The target is a CsbD family protein from Gammaproteobacteria, possibly a single domain of it.

Target sequence: MKLHQPQTHVSHTPLKHKKSWKDQVATAKFAWGLLTENELLKINGHHHKLAALIQQRYQISSEKAKKQVQYFFDNY

Starting nanobody, numbered sequentially along the chain: QVQLQESGGGLVQAGGSLRLSCAASGRDSGMYRDGWYRQAPGKERELVATIVLMDFEYYADSVRGRFTIARDNAKNTVYLQMNSLNPEDTAVYYCNAEKLSIRTGRTSDYWGQGTQVTVSS

A model of the two together, with the target as the first chain:
């Protein structure tokens, strides 16, 4: 999100632009090979939606899926 | 350049267990998908299990619930624990590391030489 007016989720102090989710999809597809590119694009960077998809597709607990998502966004 | 060396193969009776190891050297920073593949005589190589990052695991349906993949980053080693083996698991098992270069999006593929697993009835 560009900082040229007040924002509800980002302070007016300039922050380093974070990656667009579109730029991370290829890396996410590599990390979670069972997910399709189309599914990942629809996530639109929402951690909660990604965790839910991972939980369903990989048949793992919500807690484990959330930890995987957190790790991914913290490192990539 | 990544080099992979498998060990732990051998002959085992049906119902038995084996643990395969894949020691890696030359790994750099990057995202790796580590995995085990197998090839039985006259068949194509097939995926058995993969692990990405800390614990992003995938298993082929034929081994699900019987095999477990694990990675020990301190030892740069990937393991495949194989339980409840049956003769259909007989194959040469290969470890593989696929690296994604985040900056370029390119992948590189590295293979071990393979280790034989034979399950007798």
């Amino acid at each position: 999100m560009k900082l040229h007016q007040p924002q509800t989720h980002v302070s007016h102090t300039p922050l380093k632009h974070k990656k667009s989710w579109k730029d991370q999809v290829a890396t996410a597809k590599f990390a979670w090979g069972l997910l399709t590119e189309n599914e990942l694009l629809k996530i639109n960077g929402h951690h909660h939606k990604l965790a839910a998809l991972i939980q369903q597709r990989y048949q793992i607990s919500s807690e484990k899926a959330k930890k995987q998502v957190q790790y991914f966004f913290d490192n990539y | 350049q990544v080099q992979l060396q498998e060990s732990g193969g051998g002959l085992v009776q049906a119902g038995g267990s084996l643990r395969l190891s894949c020691a890696a050297s030359g790994r750099d920073s990057g995202m790796y998908r580590d995995g085990w593949y197998r090839q039985a005589p006259g068949k194509e190589r097939e995926l058995v299990a993969t692990i990405v990052l800390m614990d992003f695991e995938y298993y082929a349906d034929s081994v699900r619930g019987r095999f477990t993949i694990a990675r020990d980053n301190a030892k740069n080693t990937v393991y495949l624990q194989m339980n409840s083996l049956n003769p259909e698991d007989t194959a040469v098992y290969y470890c593989n590391a696929e690296k994604l270069s985040i900056r370029t999006g390119r992948t590189s593929d590295y293979w071990g030489q393979g280790t034989q697993v034979t399950v007798s009835s």

All structures were computed rather than measured, so every effect on binding is a prediction.

## G105K

With G105K in CDR3, the modelled interface improved. The glycine had made no stable contact, whereas the lysine lay against target A26 and hydrogen-bonded to T27, probably helped by its long reach. This mutant became the parent.

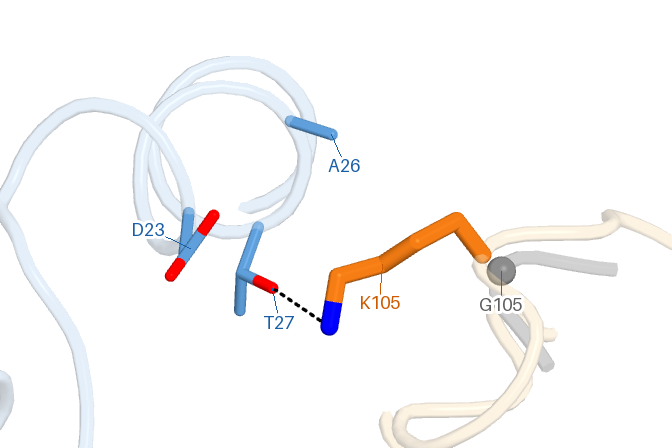
G105K beside target D23, A26 and T27, with the old side chain gray, the new one orange and target residues blue. Throughout, dashed lines are the polar contacts of just the one model drawn; the text goes by what most predictions agree on, which may be fewer bonds.

## L100D

L100D, also in CDR3, scored below the parent and was dropped. Leucine had rested against target T27 and F30, but aspartate kept only F30. Binder I102 also lost target Y76, and K105 its hydrogen bond to T27. A short, charged side chain probably suited this largely nonpolar patch poorly.

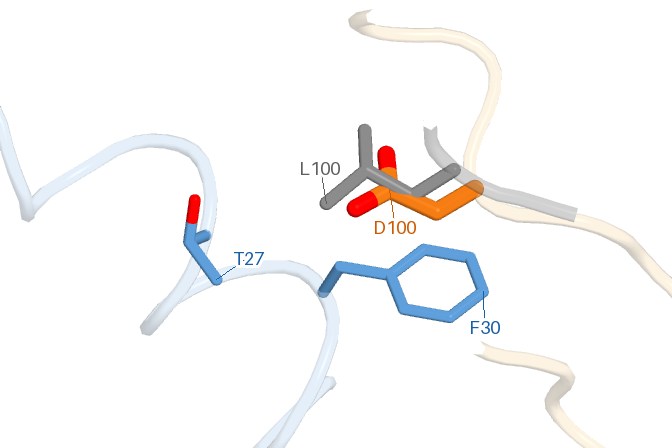
L100D with target T27 and F30.

## G30S

The CDR1 mutation G30S ranked level with the parent and was not kept. Neither residue engaged the target consistently, and binder M31 lost its contact with target A31 at no evident cost.

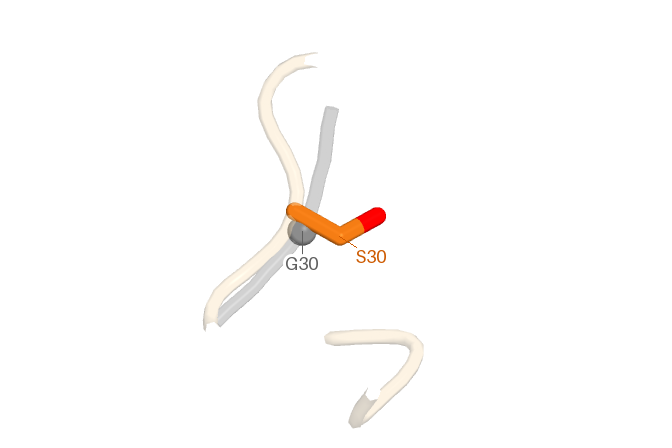
G30S, with no target residue close enough to draw.

## Y32L/L53Q/F56P

Y32L/L53Q/F56P came out far behind in the prediction and was discarded. The mutant could not be placed reliably on the target. In the parent's CDR2, L53 had met target Y71 and Y76, and F56 had met A31, W32 and Q68, while Y32 in CDR1 only grazed F30. Losing hydrophobic bulk from CDR2 was a plausible cause, though no mutation was isolated.

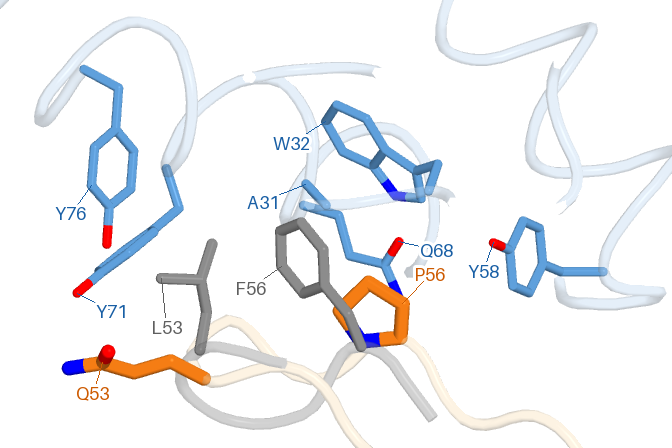
F56P and L53Q with target A31, W32, Y58, Q68, Y71 and Y76.

## F56W/E98R/L100Y

F56W/E98R/L100Y scored above the parent and replaced it. The larger W56 ring kept target A31, W32 and Q68 and added Y71 and F72. In CDR3, R98 lay against target F30 as glutamate had, and Y100 retained leucine's contacts while hydrogen-bonding to both the side chain and backbone of T27.

Elsewhere, the binder's D55 backbone bonded to target K64, its D61 to Q59, and its Y58 met the target's own Y58. Binder M31, V52 and L53 lost target T27, A31 and Y76, respectively. The new aromatics may have filled the surface better, but credit belonged to the set.

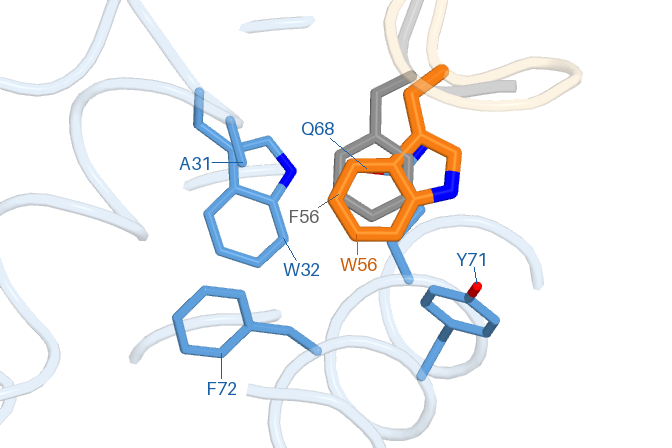
F56W with target A31, W32, Q68, Y71 and F72.

## R33S/L53R

R33S/L53R ranked much worse, gave no dependable binding geometry and was rejected. R33 in CDR1 had leaned on target F30 and hydrogen-bonded to its backbone, which serine was probably too short to do. L53R put a charge where leucine had met target Y71. Either could have been responsible.

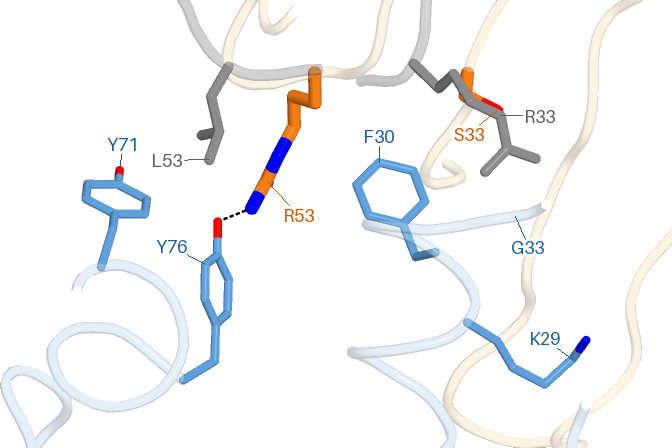
R33S and L53R with target K29, F30, G33, Y71 and Y76.

## Y100R

The modelled interface deteriorated sharply with Y100R, so tyrosine stayed. Arginine still touched target T27 and F30, hydrogen-bonded to T27 and even reached A26. However, the bond to the T27 backbone disappeared, as did binder I102's contact with target Y76 and K105's with A26. Together with L100D, this suggested that the site disfavored charge of either sign.

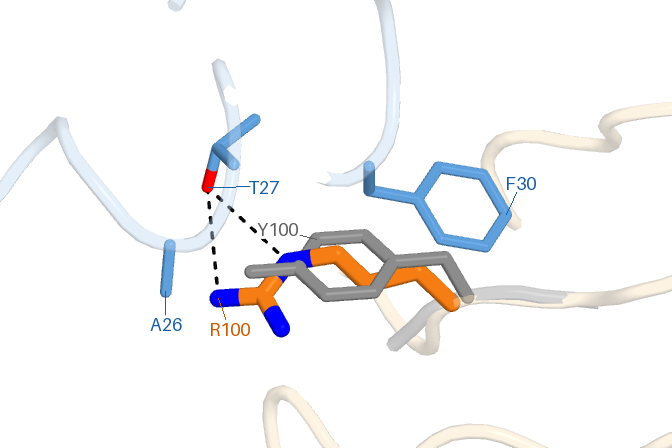
Y100R with target A26, T27 and F30.

## R33L/W56A/R98E/Y100F

R33L/W56A/R98E/Y100F scored far below the parent and was set aside, its placement on the target uncertain. It removed the groups through which R33 and Y100 had bonded to target F30 and T27, stripped the W56 ring from the patch around target W32, and reversed a charge beside F30. Their separate costs could not be resolved.

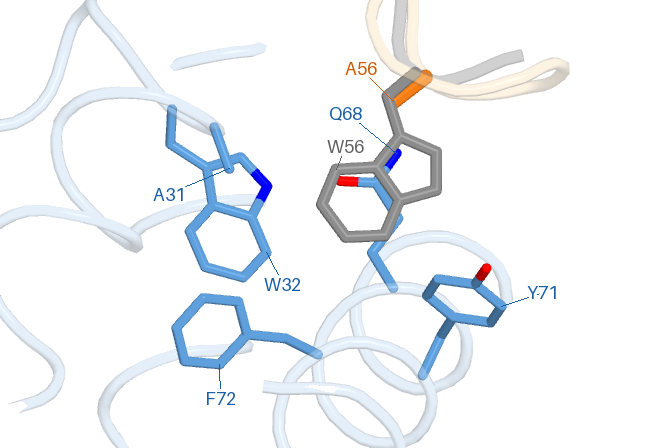
W56A, with the mutant laid onto the parent's pose, beside target A31, W32, Q68, Y71 and F72.

## G30S/M54E

G30S/M54E came out ahead in the prediction and became the parent. Neither position held a stable target contact before or after, so contacts did not explain the gain. The earlier neutral result for G30S hinted at M54E in CDR2, but that mutation was never tested alone.

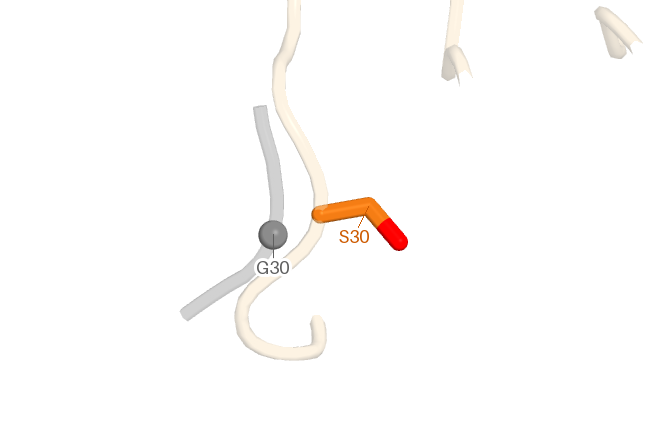
G30S, with no target residue within drawing range.

## R33F/V52G/R98E/Y100F

R33F/V52G/R98E/Y100F ranked far worse and was abandoned. No trustworthy complex emerged. The phenylalanines could not supply the side-chain hydrogen bonds that R33 and Y100 had made to target F30 and T27, glycine removed the CDR2 valine that had touched A31, and R98E reversed the charge beside F30. Any of these might have contributed.

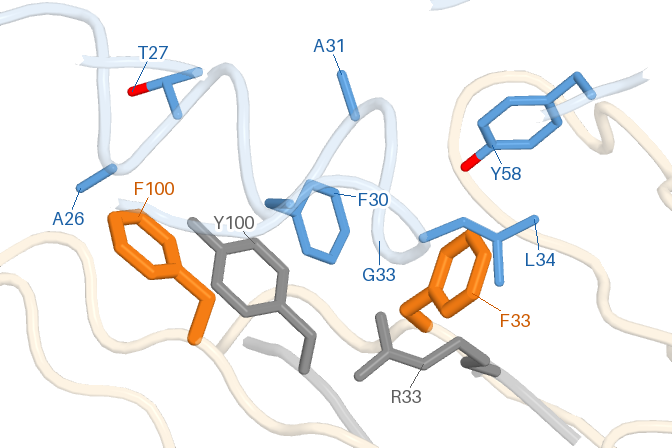
Y100F and R33F with target A26, T27, F30, A31, G33, L34 and Y58.

## Y32K

Y32K scored below the parent and was not adopted. Lysine, like tyrosine, only brushed target F30, and binder K105 gained a hydrogen bond to the backbone of target D23. These contacts did not account for the decline.

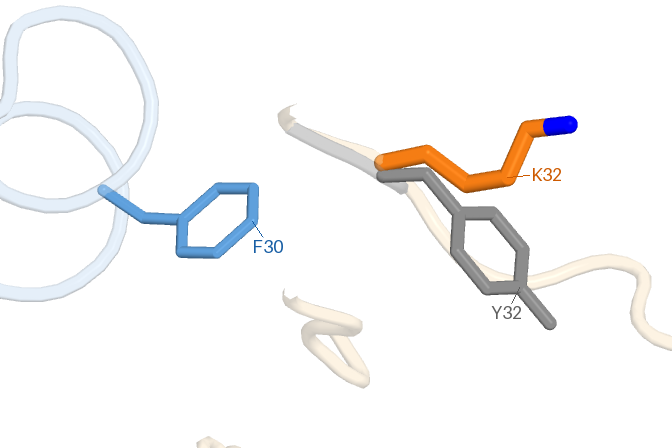
Y32K with target F30.

## I102V

I102V in CDR3 left the modelled interface essentially unchanged, and isoleucine was retained. Valine still reached target Y76, suggesting that the extra carbon mattered little.

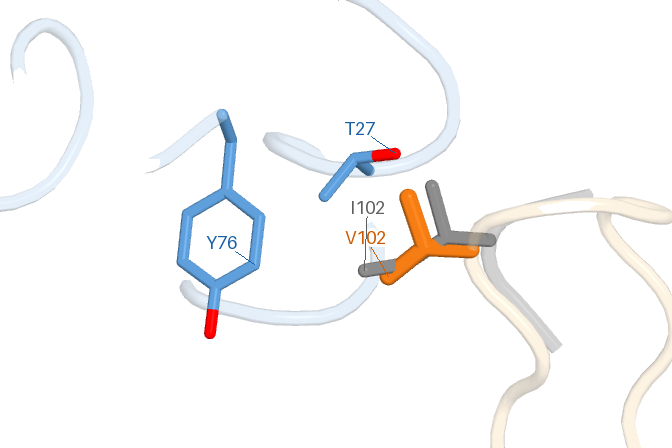
I102V with target T27 and Y76.

## L53F/Y100A

L53F/Y100A fell behind the parent in the prediction and was dropped. F53 added target Y76 to leucine's contact with Y71, while binder I102 lost Y76. A100 kept F30 but gave up all of tyrosine's interactions with target T27. That loss seemed the likelier cause, although the mutations were not separated.

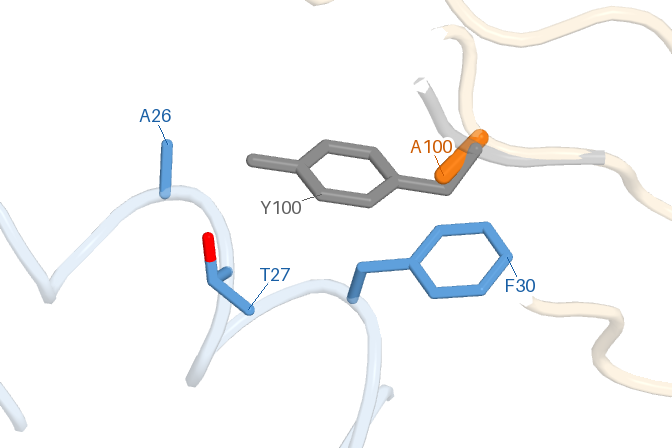
Y100A with target A26, T27 and F30.

## Y58I/I102P

With Y58I/I102P the modelled interface deteriorated greatly, and the parent stood. Binder Y58 in CDR2 had lain against target L34 and Y58, but isoleucine held neither. P102 gave up target Y76 and only skimmed T27.

The binder settled differently: M31 gained target T27 and F72, and L53 gained A31, but W56 lost A31 and Y71, and D55 its bond to K64. Both the missing ring and proline's backbone constraint could have displaced it.

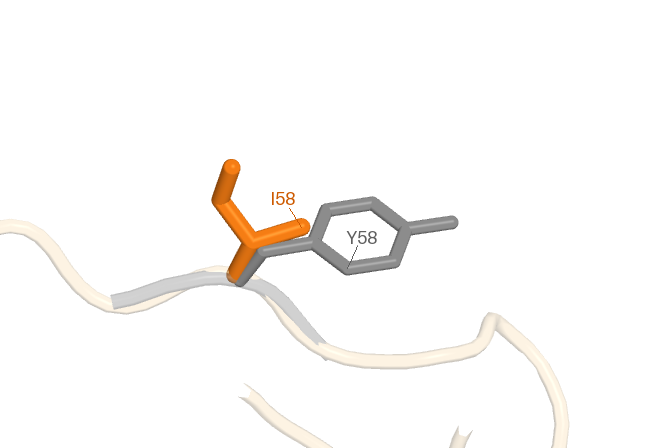
Y58I, with the parent laid onto the new pose and no target residue near enough to draw.

## Y32K/Y58W/K99Y/S101N

Y32K/Y58W/K99Y/S101N ranked better and was carried forward. W58 kept tyrosine's contacts with target L34 and Y58, perhaps covering them more fully. Binder positions 32 and 99 still only grazed target F30, and position 101 in CDR3 stayed without a stable partner. Since Y32K alone had scored below the same parent, the other mutations apparently offset or altered its effect.

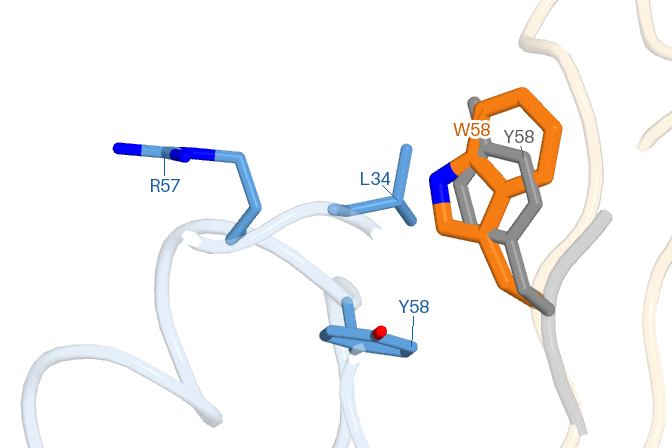
Y58W with target L34, R57 and Y58.

## L53T/D55S

L53T/D55S scored below the parent and was not kept. The smaller, more polar threonine scarcely reached target Y71, and S55 lacked the hydrogen bond that the D55 backbone had made to target K64. Binder K105 gained a bond to the target D23 backbone, apparently too little to compensate.

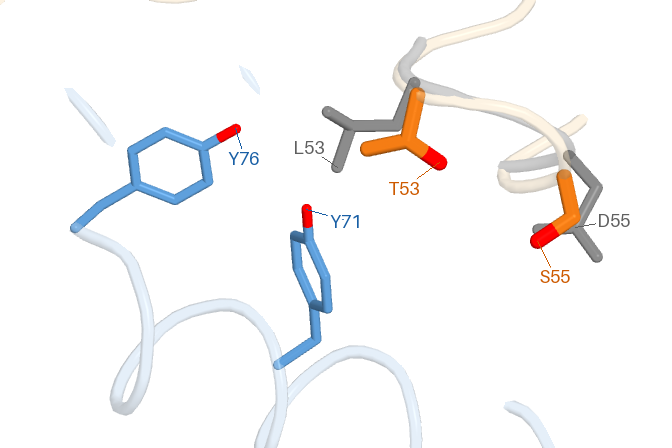
L53T and D55S with target Y71 and Y76.

## Overall best design

The best design carried G30S/Y32K/M54E/F56W/Y58W/E98R/K99Y/L100Y/S101N/G105K. It ranked far better than the start, with a confidently predicted interface.

Final sequence: QVQLQESGGGLVQAGGSLRLSCAASGRDSSMKRDGWYRQAPGKERELVATIVLEDWEWYADSVRGRFTIARDNAKNTVYLQMNSLNPEDTAVYYCNARYYNIRTKRTSDYWGQGTQVTVSS

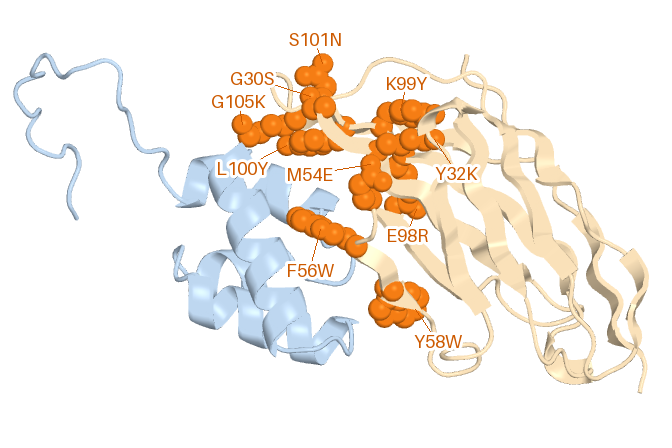
The final complex, with the target pale blue, the binder pale orange and side chains that differ from the start as orange spheres.

## What the target wants

The predictions favored covering target T27 and F30 with a bulky, uncharged residue at binder position 100, best represented by tyrosine with its hydrogen bonds to T27. Target F30 was surrounded by binder M31, R33, R98 and T107, with R33 bonding to its backbone. Lysine at binder position 105 helped near target A26.

In CDR2 they favored large aromatics: W56 against target A31, W32, Q68 and Y71, and W58 against target L34 and Y58, though both arrived with other mutations. Hydrophobic side chains suited binder position 53, against target Y71, and 102, against Y76, where isoleucine and valine served about equally. Polar support came from the binder's D55 backbone at target K64 and framework D61 at Q59.

The predictions argued against charge at binder position 100. Less certainly, because these changes came in combinations, they also disfavored replacing R33, shrinking the aromatics at 56, 58 or 100, making 53 polar, and placing proline at 56 or 102.